Interviewer: The binder covers a surface of strands and loops on a clan AA aspartic protease from a Candidatus Bathyarchaeota archaeon.

The target sequence is MAVRIKLLVECEDRKLEIIALVNSGFETETPQLLLPMTAAGRLGLSPPLGGLEQTYDTAGGPTKVWVYPEKAKVKVLAGKTTSKEVKTDIVVSPIEDEALISDMLAGELELVGEDFGKGLWRLSKEKELHQTEKPQLWK

The starting 90-residue minibinder is MADAGAGDGDGRPLLFLHHLLRDEPIPPARLRRFLRRLFRRRGWPDLVERLDRLSDRQIERLLERLRRMARADRYAESYRDWRRLIEAVR

How should we read the results?

Designer: All structures and binding effects here are computed, and none has been tested experimentally.

Interviewer: Substitutions always refer to the binder. Are L14→W, L15→Y and F34→K together neutral for binding?

Designer: No, they are predicted to be very detrimental. Originally, loop residue L14 pairs its backbone with target E27, L15 nestles against target F26, L34 and Y56, and F34 in helix 2 covers target D57 to A59. The variant has no reliable placement, perhaps through crowding or the added charge.

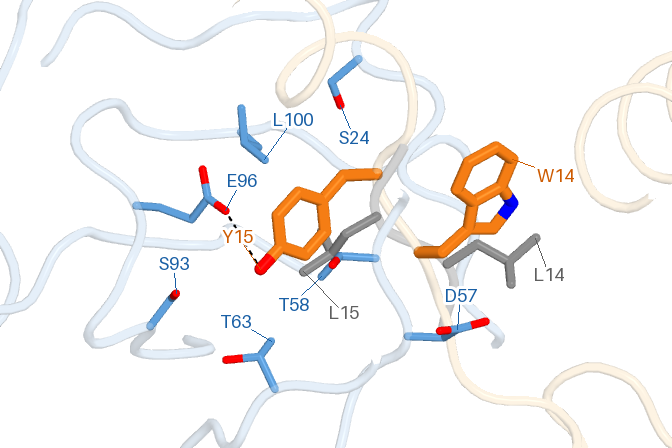
L15→Y and L14→W near target S24, D57 and T58, with old side chains gray, new ones orange and target residues blue. These views use one predicted model apiece and draw its polar contacts as dashes; the text counts only contacts that most of the models share.

Interviewer: Say whether L14→H with R41→Y raises binding.

Designer: It doesn't; predicted binding falls. R41 in helix 2 forms salt bridges with target E27 and D103, which neutral tyrosine cannot. The binder shifts, Y41 meets target T63, K64 and P94, and the loop loses backbone hydrogen bonds to target E27, D57 and A59.

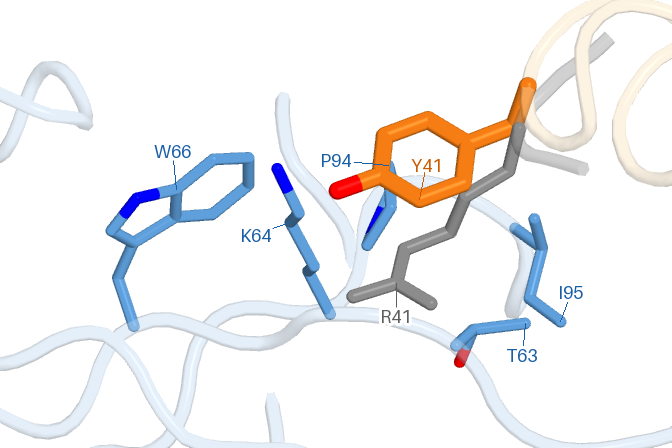
R41→Y near target T63, K64 and P94, with the old binder overlaid.

Interviewer: True or false: the variant with L14→A, H19→L and F34→V binds less tightly than the working design.

Designer: False; modelled binding is roughly equal, in a different pose. H19 in helix 1 gives up its hydrogen bond to target E96, A14 only grazes target G25 and F26, and V34 brushes target I95 and D97. These sparse contacts don't explain the tie, and the working design stays.

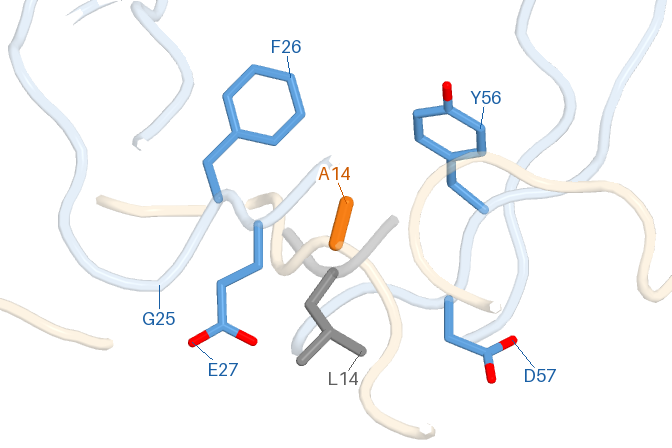
L14→A near target G25, F26 and E27.

Interviewer: Would G11→Y with F34→K be preferred?

Designer: No, the working design is predicted to bind far better, and the variant's pose is uncertain. Loop residue G11 hardly reaches target E29. Tyrosine may restrict that loop, while lysine may be a poor replacement for the ring covering target T58 and A59.

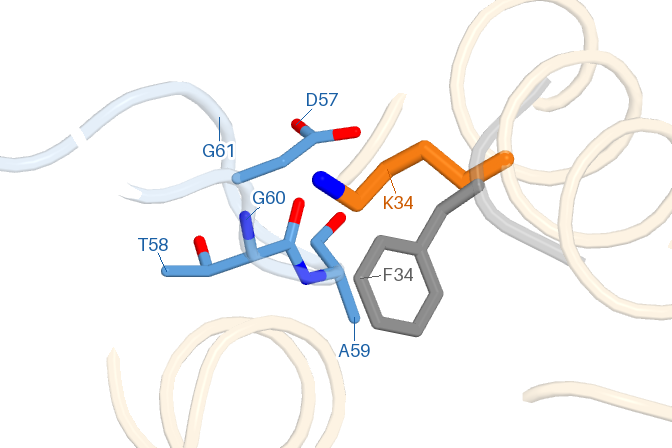
F34→K near target D57, T58 and A59, overlaid on the earlier pose.

Interviewer: How does binding shift, if at all, with L15→P, F16→S and R42→I?

Designer: Sharply downward in the prediction, with no dependable pose. L15 pairs its backbone with target D57 and A59, and proline lacks an amide hydrogen to donate. Serine also removes the ring lying on target G25 and A59, and isoleucine cannot keep the salt bridge from helix 2 to target E27.

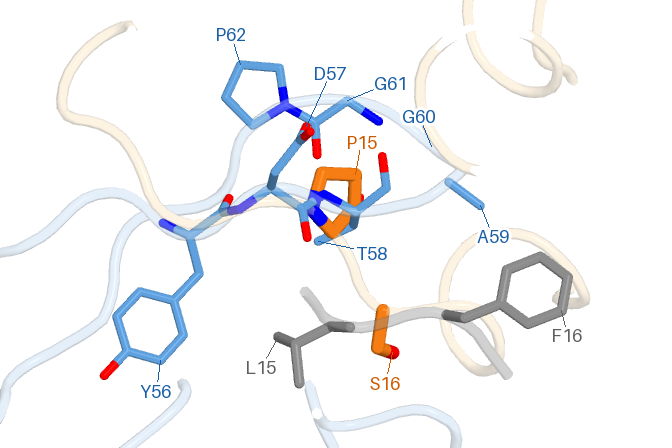
L15→P and F16→S near target Y56 to A59, overlaid on the earlier pose.

Interviewer: Is L15→H with R74→L neutral?

Designer: No, the expected loss is large, and the binder finds no convincing position. Loop residue R74 only skims target M1, so I suspect the polar histidine in leucine's hydrophobic site, although the two aren't separated.

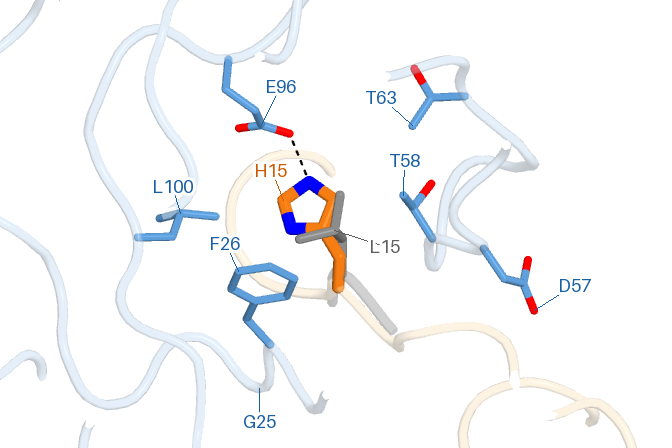
L15→H near target F26, T58 and L100.

Interviewer: Say whether R30→Q with R42→Y raises binding.

Designer: It doesn't; computed binding is about flat. Q30 in helix 2 still touches target G60 but drops arginine's hydrogen bond to it. Y42 trades the salt bridge with target E27 for a hydrogen bond, so charge there seems replaceable. Neither is carried forward.

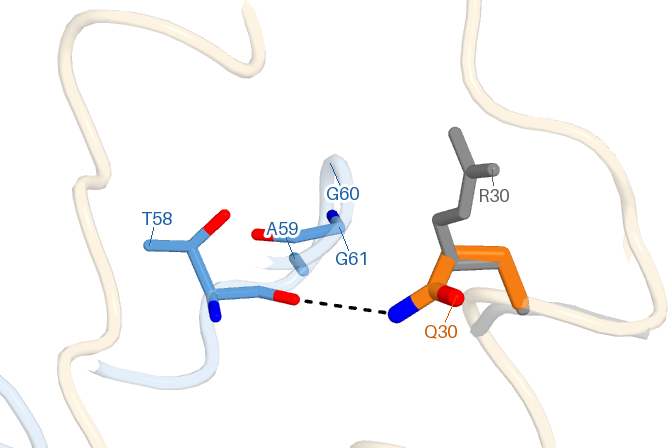
R30→Q near target G60 and G61.

Interviewer: True or false: P13→L with L15→F binds less tightly.

Designer: True, by a wide predicted margin, with no trustworthy pose. P13 rests on target T28 and Y56 and pairs its backbone with target D57. Leucine may loosen that loop, and phenylalanine may be too bulky at 15, despite being hydrophobic.

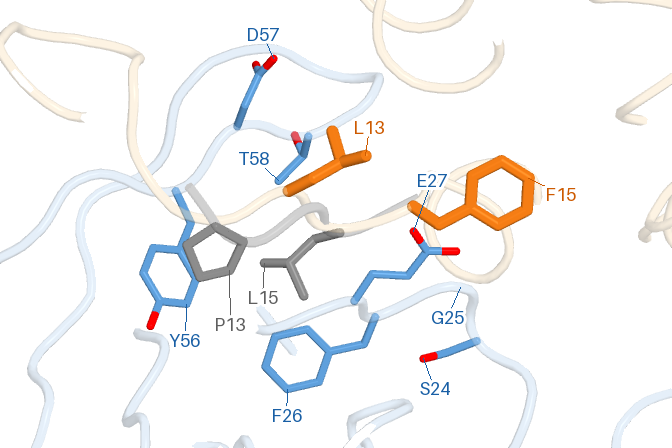
L15→F and P13→L near target F26, Y56 and D57.

Interviewer: Would P13→H with R22→I be preferred?

Designer: No, the models strongly favor the working design and cannot place this variant reliably. Proline's rigidity goes again, along with the helix 1 arginine that hydrogen-bonds to the backbone of target I95. Either could matter.

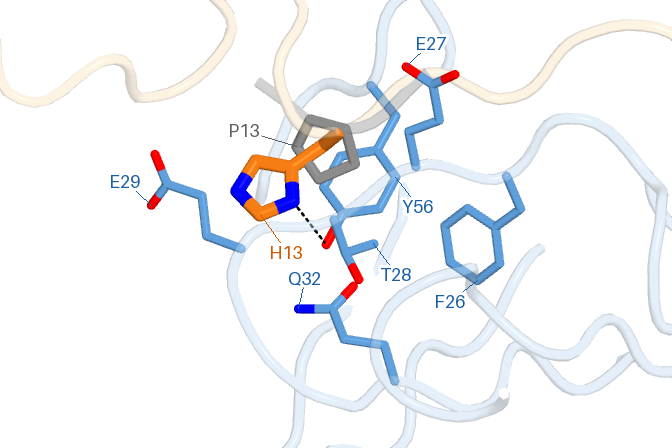
P13→H near target T28 and Y56.

Interviewer: How does binding shift with R42→I and D73→Y?

Designer: Steeply downward, as modelled, leaving the pose unresolved. Two salt bridges become impossible: R42 with target E27, and loop residue D73 with target R4. Unlike the earlier tyrosine at 42, isoleucine offers no substitute hydrogen bond.

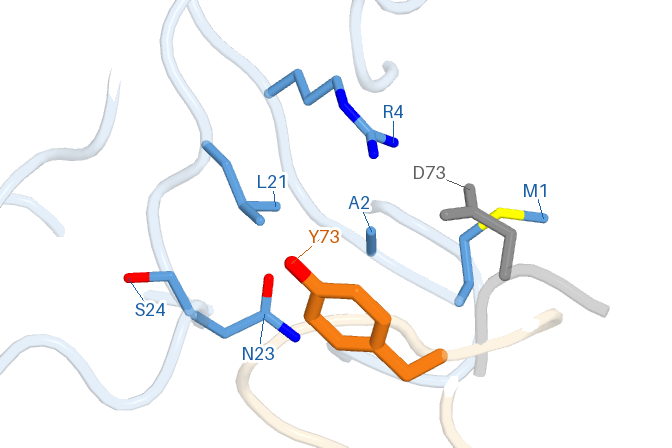
D73→Y near target A2 and R4, overlaid on the earlier pose.

Interviewer: Is R30→N with E77→Y neutral?

Designer: No, it is predicted to be beneficial, and becomes the working design. E77, in a loop, simply lies against target F116. Tyrosine keeps that contact, reaches target S24 and hydrogen-bonds to the backbone of target V22. N30 makes only glancing contact around target G60, so Y77 is the likelier contributor, though it isn't tested alone.

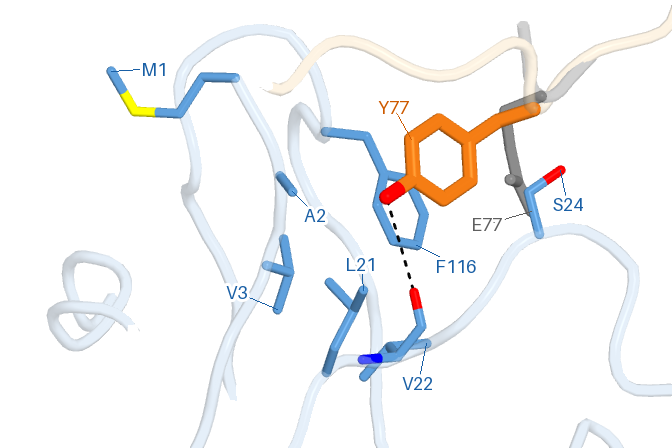
E77→Y near target V22, S24 and F116.

Interviewer: Say whether P13→I with H18→Y raises binding.

Designer: It doesn't; expected binding drops greatly, and no clear pose emerges. The proline on target Y56 is gone again. H18 in helix 1 now only brushes target L21, E96, E98 and L100, and a larger ring may not fit among them.

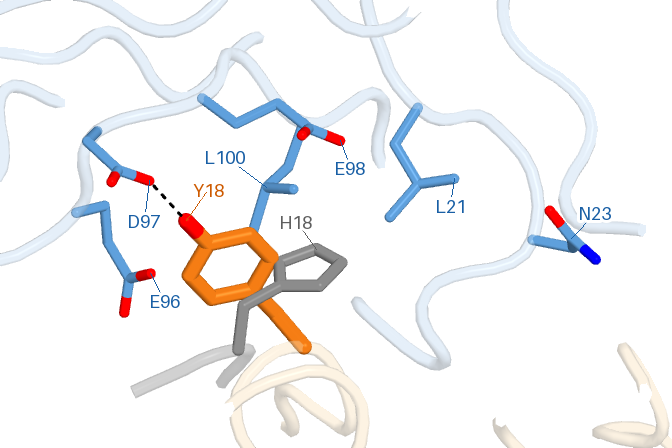
H18→Y near target L21, E96 and L100.

Interviewer: True or false: P13→L with L15→E binds less tightly.

Designer: True, much less tightly in the models, which give no credible placement. Besides the loss of proline, a carboxylate replaces the leucine against target F26, L34 and Y56, where burying a charge would probably be costly.

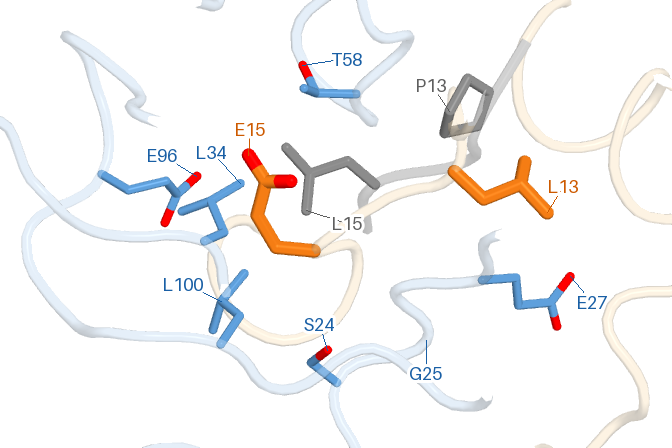
L15→E and P13→L near target E27, L34 and T58.

Interviewer: Would L31→Y with D73→S be preferred?

Designer: No, predicted binding is far better for the working design, and the variant's position is doubtful. L31 in helix 2 scarcely meets target A59, so tyrosine might crowd the interface or the fold. Serine cannot keep the salt bridge to target R4.

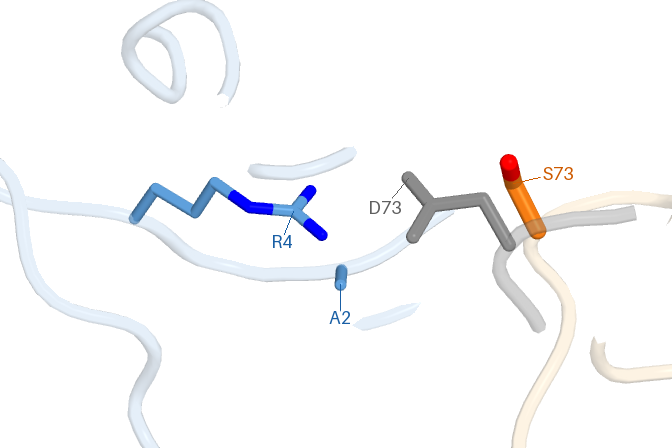
D73→S near target A2 and R4, overlaid on the earlier pose.

Interviewer: How does binding shift with R12→Y and L14→E?

Designer: Far downward, by computation, without a settled pose. Loop residue R12 now forms a salt bridge with target D57, and L14 lies against target E27. Removing a positive charge and adding a negative one plausibly clashes with this acidic surface.

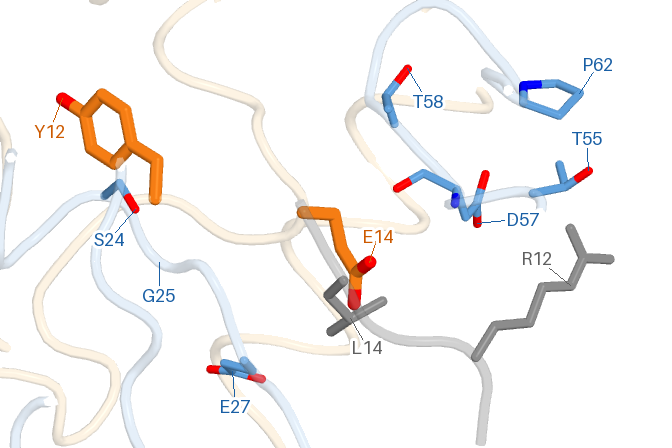
L14→E and R12→Y near target E27, T55 and D57.

Interviewer: Are H18→P, L21→I and L38→M together neutral?

Designer: No, the modelled effect is beneficial, and all three join the working design. P18 sits against target L100, which histidine only skimmed, and proline may steady the start of helix 1. In that helix, I21 gains a faint contact with target A59, while M38 in helix 2 touches target E27 less than leucine did. The credit can't be divided.

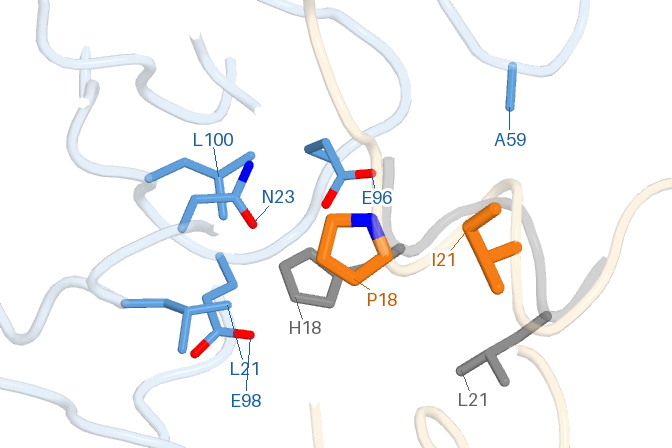
H18→P and L21→I near target A59 and L100.

Interviewer: Say whether L20→H with Y77→F raises binding.

Designer: It doesn't; it lowers predicted binding. In helix 1, leucine contacts target A59, and histidine adds target T58, I95 and hydrogen bonds. But F77 lacks the hydroxyl that could bond to target V22 and loses steady contact altogether. The pose shifts, and R12 loses its salt bridge to target D57.

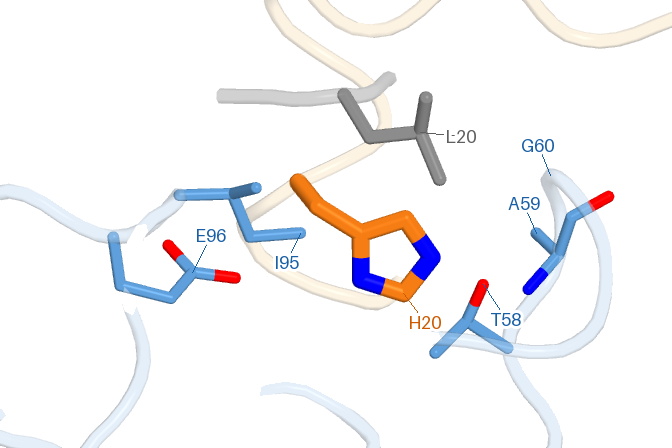
L20→H near target T58, A59 and I95.

Interviewer: True or false: R42→A with R74→N binds less tightly.

Designer: True, and the predicted drop is large. R42 hydrogen-bonds to target S24 and pairs with target E27, whereas alanine holds neither. Position 74 grazes target M1 both before and after, which points to 42 as the likely cause.

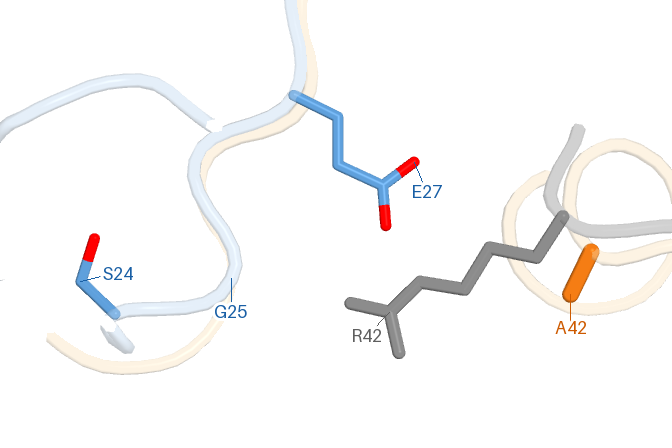
R42→A near target S24 and E27.

Interviewer: Would R42→Y with Y77→H be preferred?

Designer: No, the working design is expected to bind better. Y42 hydrogen-bonds to target S24 but leaves target E27. H77 retains target F116 while losing target V22 and S24. Since Y42 appeared in a neutral variant earlier, I suspect the histidine, though the background differs.

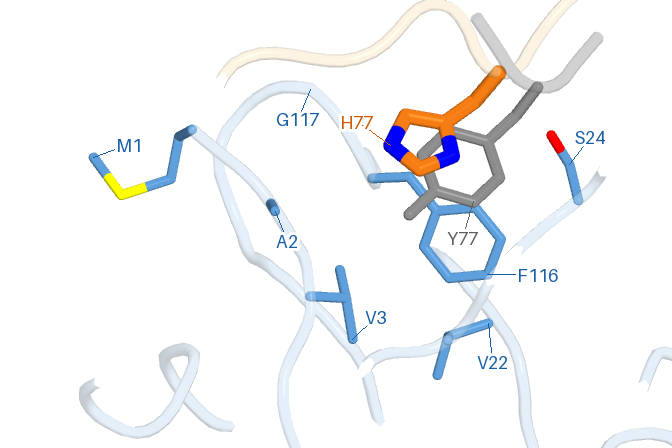
Y77→H near target V22, S24 and F116.

Interviewer: Which design comes out best?

Designer: The one carrying H18→P, L21→I, R30→N, L38→M and E77→Y. It has a confidently modelled interface and is predicted to bind far better than the start.

Its sequence is MADAGAGDGDGRPLLFLPHLIRDEPIPPANLRRFLRRMFRRRGWPDLVERLDRLSDRQIERLLERLRRMARADRYAYSYRDWRRLIEAVR

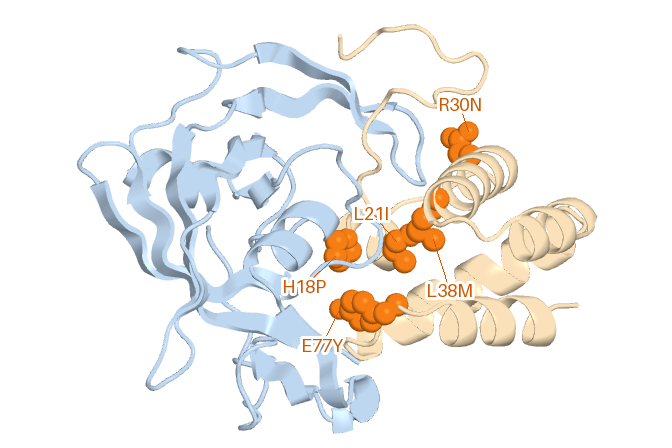
The final complex, with the target pale blue, the binder pale orange and substituted side chains as orange spheres.

Interviewer: What does this target want from a binder?

Designer: The predictions favor a loop at binder positions 13 to 16 that pairs its backbone with target G25, E27 and D57, with proline at 13 and leucine at 15 against the hydrophobic patch at target F26, L34 and Y56. Around it, they favor arginines at 12 and 37 facing target D57 and at 41 and 42 facing target E27, plus F34 over target D57 to A59. Further out, they favor P18 on target L100, D73 opposite target R4, and Y77 linking target V22 and F116.

They argue against replacing P13 or L15, acid at 14, lysine at 34, a side chain at 42 that cannot hydrogen-bond, and losing D73 or Y77. Every variant combines substitutions, so each of these preferences remains an inference.